# Designing a minibinder for an HK97-gp10 tail component

Our target is the bacteriophage HK97-gp10 tail component from Actinomadura madurae.

Target sequence: MPAGIDRPFRTVRVHVQTKHAATDRTGPEVAADALQNWYDNRVRRGARVTPVGVGERGYGVTDKATYVVIVARVEVFDVHAKFRVSNAVVDVSARTHDQPGVEERAQVDGLAKRVAARLNSFG

Starting binder: GIVRITIEPKKLSPEDAAKVEAAERALGAPKDIFSKYRLKSLTVEVDYPEDIKDLKAVSDATVKAFEKGLEKAKKSSKSSKIEIEVEL

This is the structural model for those sequences.
């Protein structure tokens, strides 16, 4: 069972994925391409993706998903801030069972800034 | 609530590692954050009951866990996957 799907819990998640140099691309360039591909895919699927002032290029989006668990339909919302720091693609998100509002967006964006700061000073 | 930290190391064959190093030399010395540590991914998850209203406390716990994950990644750059679970 995915976390936060089958009971009244919320989940906050930080995921950092690194990229490496390829033949004609530095690690940061590979990461930038990955983030651009993510953006392009989300816009193509009709998502409203907005800029967020985090990292080298940051984006915010809210996703909705529906799961069927035994006899129940469970709806979850994932508020994302996705951005890049150097060769790292970062996704900070919060999952809720209710429609997210300004507080949830502010939490995710604020957390993303703190995560970016830690990555920039990691050394 | 429960905090989970997952650190996944990058496992490259000697051949693939050499190709990456060769590409880095050919392209110059980019400022890559995790090159020394051979990290593939770091994931931090904080689960908390829906009735918790102090979102700042949750964010503070998440940052603390993230800092712990970064510290562990420094120390474990060649190991297998690391999973840490802590009760809040």
């Amino acid at each position: 069972m995915p976390a936060g799907i089958d009971r009244p819990f919320r989940t906050v998640r930080v995921h950092v994925q690194t990229k490496h140099a390829a033949t004609d691309r530095t690690g940061p360039e590979v990461a930038a391409d990955a983030l651009q591909n993510w953006y392009d895919n989300r816009v193509r699927r009709g998502a409203r993706v907005t800029p967020v002032g985090v990292g080298e290029r940051g984006y915010g989006v809210t996703d909705k998903a529906t799961y069927v668990v035994i006899v129940a339909r469970v709806e979850v919302f994932d508020v994302h801030a996705k951005f890049r720091v150097s060769n790292a693609v970062v996704d900070v998100s919060a999952r809720t069972h209710d429609q997210p509002g300004v507080e949830e967006r502010a939490q995710v964006d604020g957390l993303a800034k703190r995560v970016a700061a830690r990555l920039n000073s990691f050394g | 609530g429960i905090v989970r930290i997952t650190i996944e190391p990058k496992k490259l064959s000697p051949e693939d590692a050499a190709k990456v190093e060769a590409a880095e030399r050919a392209l110059g010395a980019p400022k890559d954050i995790f090159s020394k540590y051979r990290l593939k991914s770091l994931t931090v998850e904080v689960d908390y009951p829906e009735d918790i209203k102090d979102l700042k406390a949750v964010s503070d716990a998440t940052v603390k866990a993230f800092e712990k994950g970064l510290e562990k990644a420094k120390k474990s750059s060649k190991s297998s996957k690391i999973e840490i679970e802590v009760e809040l």

Every structure and outcome here is a prediction, with no measured affinity behind it.

## 1. E50D

We begin with E50D, which is expected to leave affinity unchanged. Either acid in this binder loop makes a backbone hydrogen bond with target P8 and rests against P8 and R10. The shorter aspartate avoids the like charge of target D98 and forms a salt bridge with R10. That sounds attractive, yet the starting design remains our best so far, the incumbent.

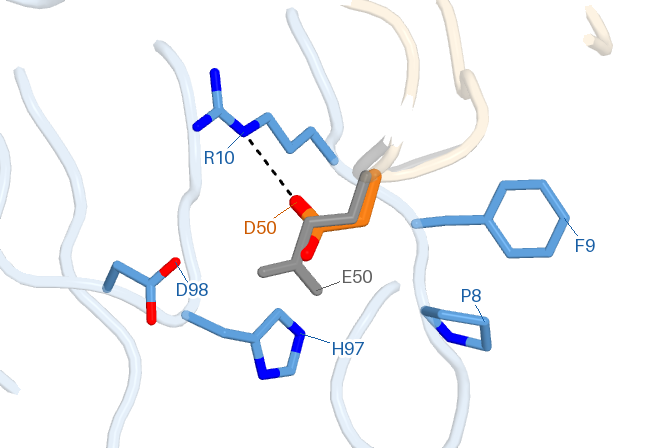
E50D, with the old side chain in gray, the new one in orange, and target residues including P8, R10 and D98 in blue. Each close-up shows one of several predicted models, with close polar atoms joined by dashes; only those that persist from model to model count as bonds in the text.

## 2. I33L + S59A

With I33L + S59A, predicted affinity holds steady. Leucine preserves the binder loop's packing against target V85, S86 and L119, while alanine in the second helix, like serine, only grazes the target. We keep neither mutation.

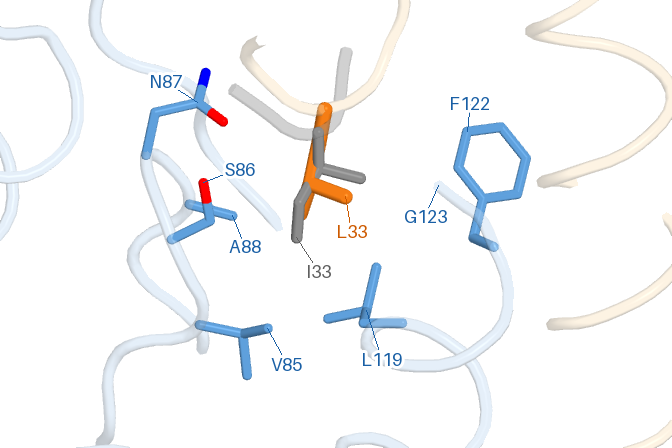
I33L among target residues including V85, S86, N87 and L119.

## 3. I2K

Next comes I2K, with no expected effect on affinity. Neither side chain at this spot in the binder's first strand keeps steady contact with the target, so the new charge probably has little to act on.

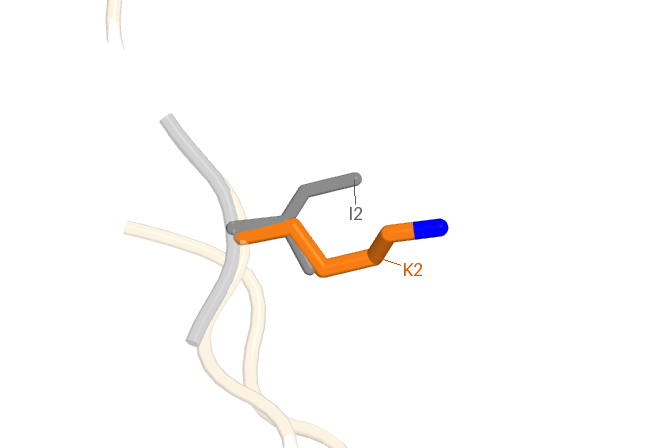
I2K, with no target residue near enough to draw.

## 4. K40R + E45K

The candidate K40R + E45K is expected to enhance affinity, and it becomes the incumbent. Both mutations lie in the binder's second strand, which pairs with a target strand. R40 keeps the backbone hydrogen bonds to target T18 and adds one involving Q17. K45 gives up the glutamate's salt bridge and packing with target R13.

The pose also shifts, separating binder K10 from target H20, and binder L27 from target D24 and R25. With these losses, the contacts don't readily explain the gain, and we cannot credit either mutation alone.

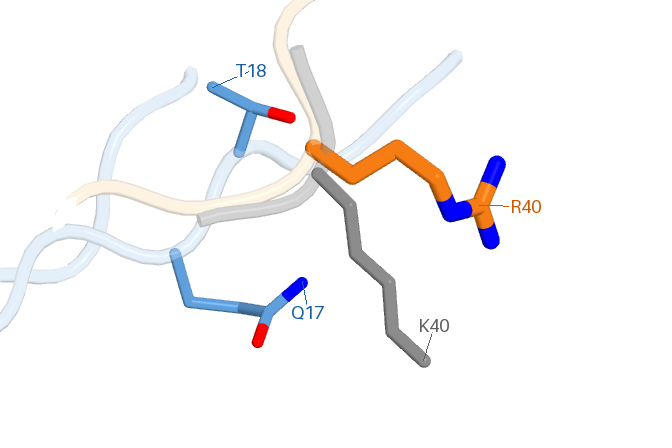
K40R beside target Q17 and T18.

## 5. V63I

V63I makes no appreciable difference to predicted affinity. Valine in the binder's second helix leans on target R114, and the larger isoleucine also reaches L111 and V115. There seems to be room here, but filling it earns nothing, so valine stays.

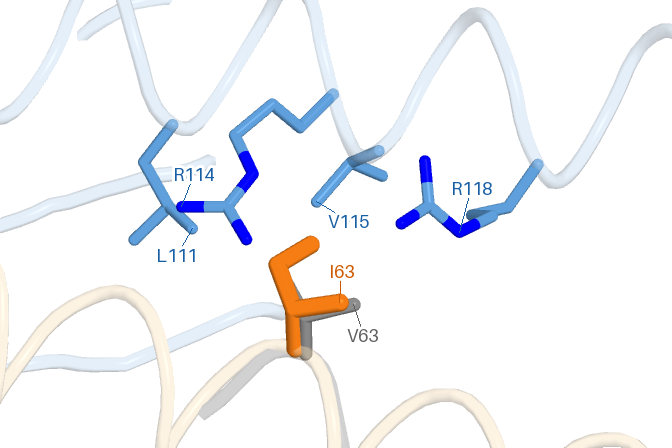
V63I with target L111, R114, V115 and R118.

## 6. K74E

Now we reverse a charge with K74E, and affinity is expected to stay level. Both residues lie against target F122 from the binder's second helix, perhaps using the hydrocarbon stretch they share. The incumbent stands.

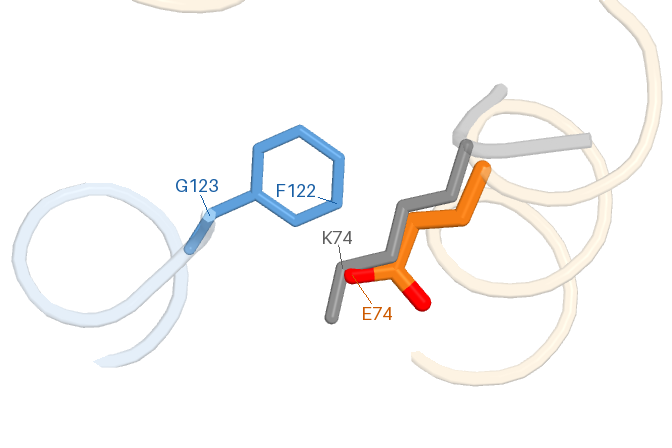
K74E next to target F122 and G123.

## 7. I5Y + V46I

For I5Y + V46I, the prediction is similar affinity. Binder position 5 stays clear of the target, and position 46 retains its backbone pairing with target V12. Contacts appear elsewhere, including a hydrogen bond from binder S59 to target R114, but they don't unseat the incumbent.

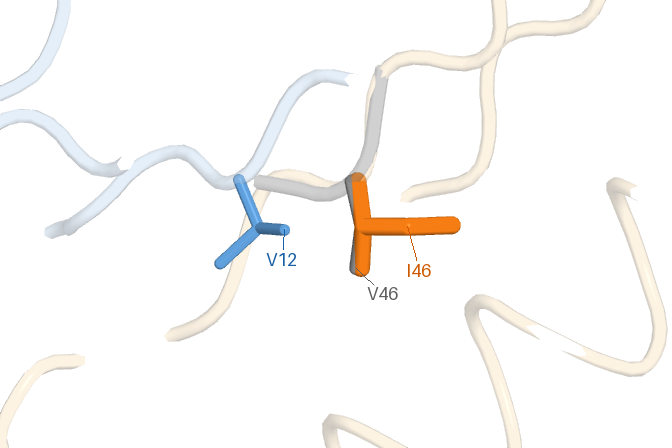
V46I alongside target V12.

## 8. E24A

Trimming a side chain with E24A is expected to preserve affinity. The glutamate in the binder's first helix only brushes target R84, so there is presumably little for alanine to lose. Binder R40 picks up a hydrogen bond to target H20, but we keep the incumbent.

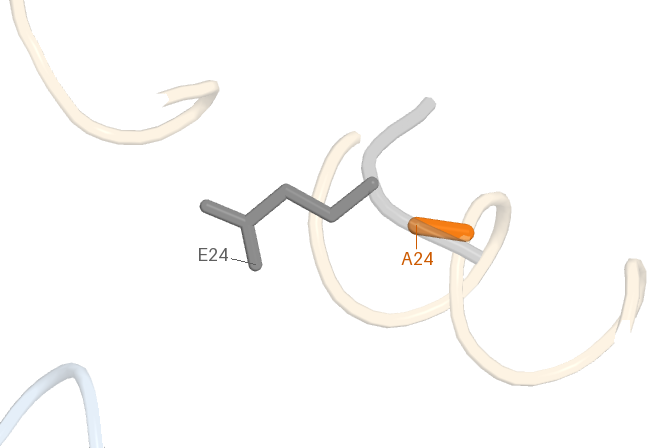
E24A, with the old binder overlaid on the new pose and no target residue within drawing range.

## 9. Y48M + S59Q

Together, Y48M + S59Q are expected to reduce affinity, and we discard them. Methionine keeps the binder strand paired with target R10 and touches both R10 and T11. Glutamine, in the second helix, bonds to the backbone of target Q107 and meets L111.

However, binder E50 loses its backbone bond and packing with target P8. Fraying at this end of the paired strands is a plausible cause, though either mutation could be responsible.

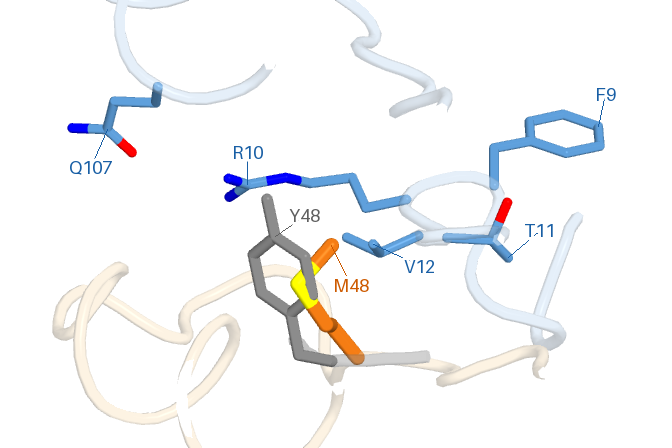
Y48M with target F9, R10, T11, V12 and Q107.

## 10. I2E + V44N

I2E + V44N is expected to reduce affinity, so the incumbent stays. Binder position 2 loses only glancing contact with target R48 and T50. At position 44, midway along the pairing strand, asparagine retains the backbone bond to target V14 and now presses against that residue.

A polar amide beside a hydrophobic valine may pay a price for shedding water, and asparagine generally suits strands less well than valine. That makes V44N the likelier culprit, although this pair cannot prove it.

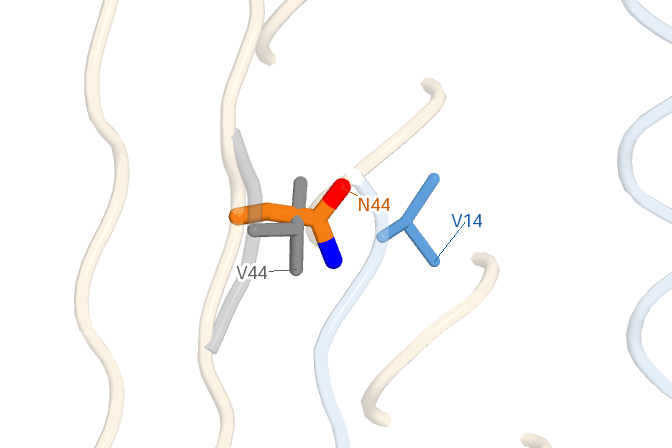
V44N beside target V14.

## 11. E21D + K31F

Expected affinity hardly moves with E21D + K31F, and neither is retained. The pose shifts, but binder position 21, in the first helix, remains out of contact. Loop position 31 keeps its backbone hydrogen bond to target S86, and the new ring finds no steady packing partner.

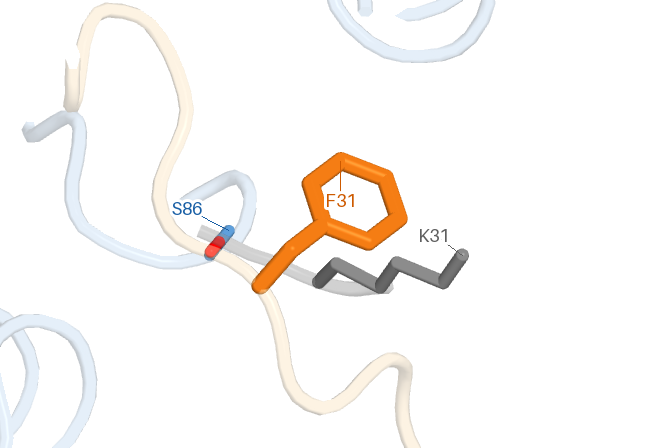
K31F near target S86.

## 12. S59D

S59D is predicted to match the incumbent's affinity. Where the binder's serine skims target Q107, L111 and R114, aspartate packs against Q107 and hydrogen-bonds to it. The new bond may merely replace one with water. We stay with serine.

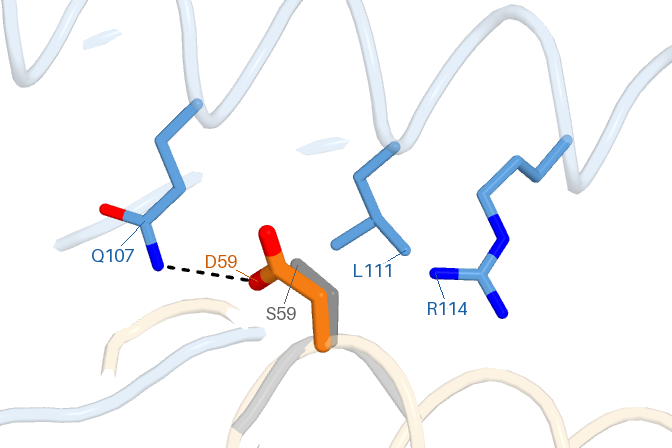
S59D with target Q107, L111 and R114.

## 13. E8F + D60M

The pair E8F + D60M comes out even in predicted affinity. In a shifted pose, phenylalanine brings a previously unengaged spot on the binder's first strand against target E56 and R57. Meanwhile, methionine in the second helix forfeits the salt bridge to target R114. These effects may cancel, or both may be small, and neither mutation goes forward.

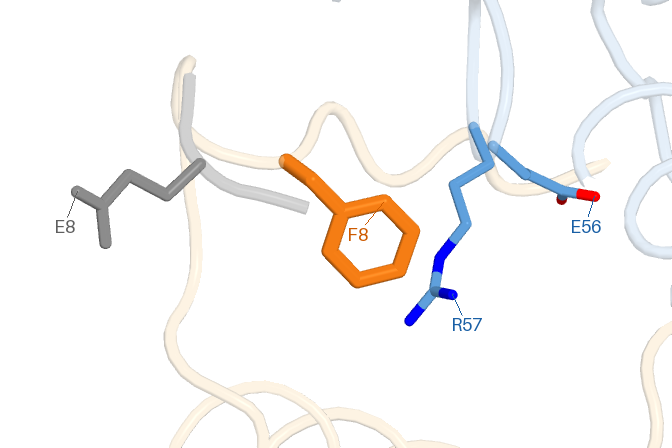
E8F near target E56 and R57, with the old binder overlaid on the new pose.

## 14. L70V + K74V

With L70V + K74V, we expect about the same affinity. Both valines in the binder's second helix still reach target F122, although position 70 lets go of target R118. Elsewhere, binder E67 settles against R118 and binder F34 leaves target L119. Smaller side chains appear tolerable here, but the incumbent remains.

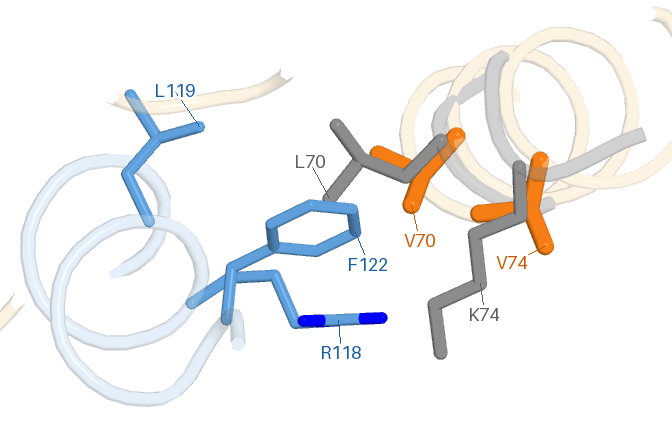
L70V + K74V with target R118, L119 and F122.

## 15. D32L + Y48E

D32L + Y48E is expected to reduce affinity and is set aside. In the binder loop, leucine keeps contact with target N87 and adds P28, but the backbone bond to S86 disappears. Glutamate at binder position 48 keeps its backbone pairing with target R10 while losing the tyrosine's packing.

The pose shifts too. Binder E24 gains contacts with target A21 and G27, but binder F34 leaves target T18 and L119, and binder Y37 leaves target F122. Lost aromatic packing may explain the decline, though we cannot separate the mutations.

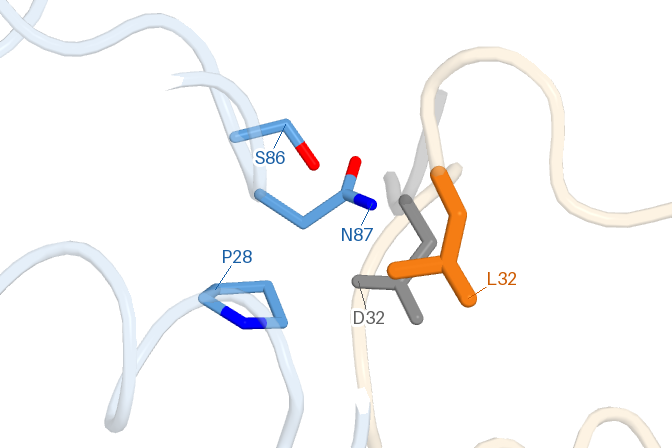
D32L with target P28, S86 and N87.

## 16. I5V

I5V is expected to be neutral for affinity. Neither residue in the binder's first strand holds a lasting target contact. The hydrogen bond from binder S59 to target R114 appears again, and again the incumbent stays.

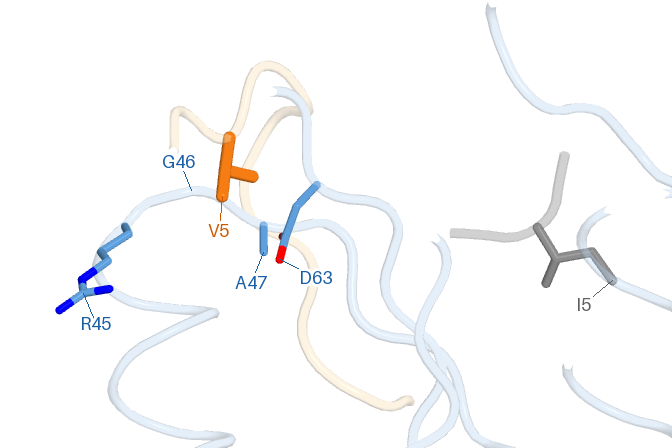
I5V with target R45, G46, A47 and D63, the old binder overlaid on the new pose.

## 17. R40L

We return to position 40 with R40L, which is expected to enhance affinity and gives us a new incumbent. Locally, leucine makes the same backbone hydrogen bonds with target Q17 and T18 as arginine did.

What changes is the pose. Binder L12 and V20 now close around target H20, and binder A23 meets target A21, while binder K31 loses its bond to target S86. This mutation earns the credit alone, but the mechanism seems indirect: a compact, uncharged side chain may let the binder's first helix settle against the target loop.

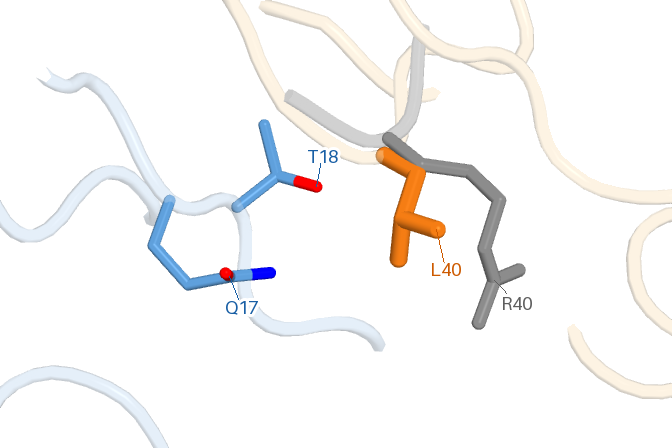
R40L beside target Q17 and T18.

## 18. L27T + E50R

Against that incumbent, L27T + E50R leaves expected affinity about where it is. Threonine in the binder's first helix gives up leucine's packing on target D24, R25 and T26. Arginine forms a salt bridge with target D98 and touches R10, but loses the backbone bond to P8. New packing elsewhere, including binder A29 on target T26, may offset the losses. We adopt neither.

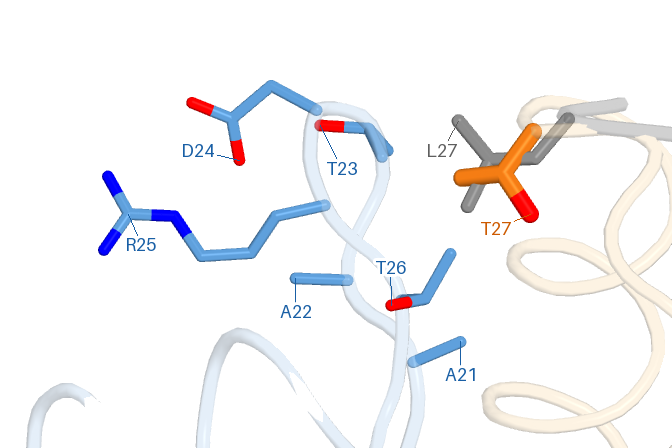
L27T along the target loop from A21 to T26.

## 19. Y48F

Removing a hydroxyl with Y48F is expected to maintain affinity. The binder's ring still lies on target R10 and also reaches T11 and V12, while hydrogen bonds drop out between binder E50 and target P8, and between binder S59 and target Q107. The hydroxyl looks dispensable, and losing that P8 bond alone seems insufficient to explain candidate 9. We keep tyrosine.

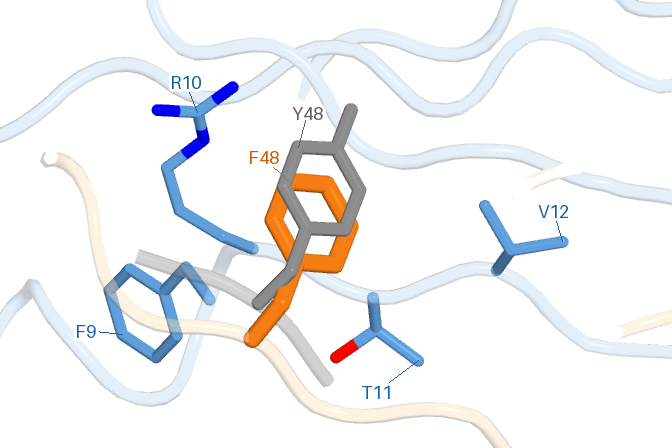
Y48F with target F9, R10, T11 and V12.

## The resulting design

Our best design is candidate 17, which carries K40L + E45K relative to the start. Its predicted affinity is far better than the starting binder's, and its interface is modelled with confidence.

Final binder: GIVRITIEPKKLSPEDAAKVEAAERALGAPKDIFSKYRLLSLTVKVDYPEDIKDLKAVSDATVKAFEKGLEKAKKSSKSSKIEIEVEL

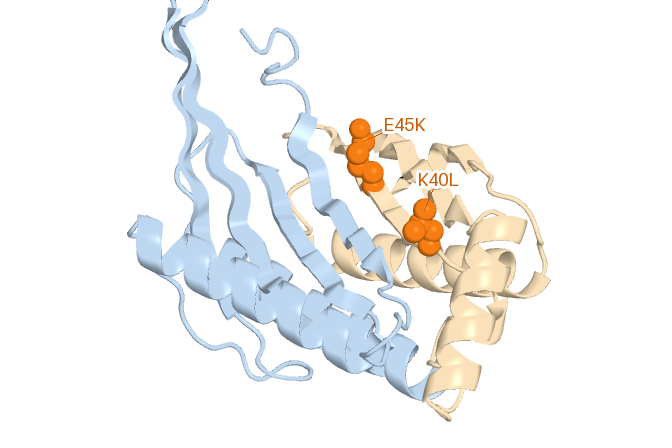
The final complex, with the target in pale blue, the binder in pale orange, and the K40L + E45K side chains as orange spheres.

So what does this target want? The predictions favor a binder strand, positions 40 to 48, paired backbone to backbone with the target from T18 to R10. Leucine is the best residue tried at 40, accompanied by hydrophobic packing of binder L12, V20 and A23 around target H20 and A21. Position 45 need not be acidic. Strand-friendly hydrophobic residues suit 44 and 46, and an aromatic ring appears to suit 48.

Beside that strand, the favored binder sets T62, V63 and aromatic F66 against a largely hydrophobic target surface that includes V12, V14, L111 and V115. Binder F34, Y37 and L70 supply rings and hydrocarbon around target F122. The binder acids D60 and E67 meet target R114 and R118, although the D60 bridge appears replaceable.

The predictions caution against asparagine at 44, losing the ring at 48, and dislodging binder F34 and Y37 together, with the caveat that each warning comes from paired mutations. They also give little reward for simply adding a hydrogen bond or salt bridge, so judge each mutation by how the whole binder sits on the target.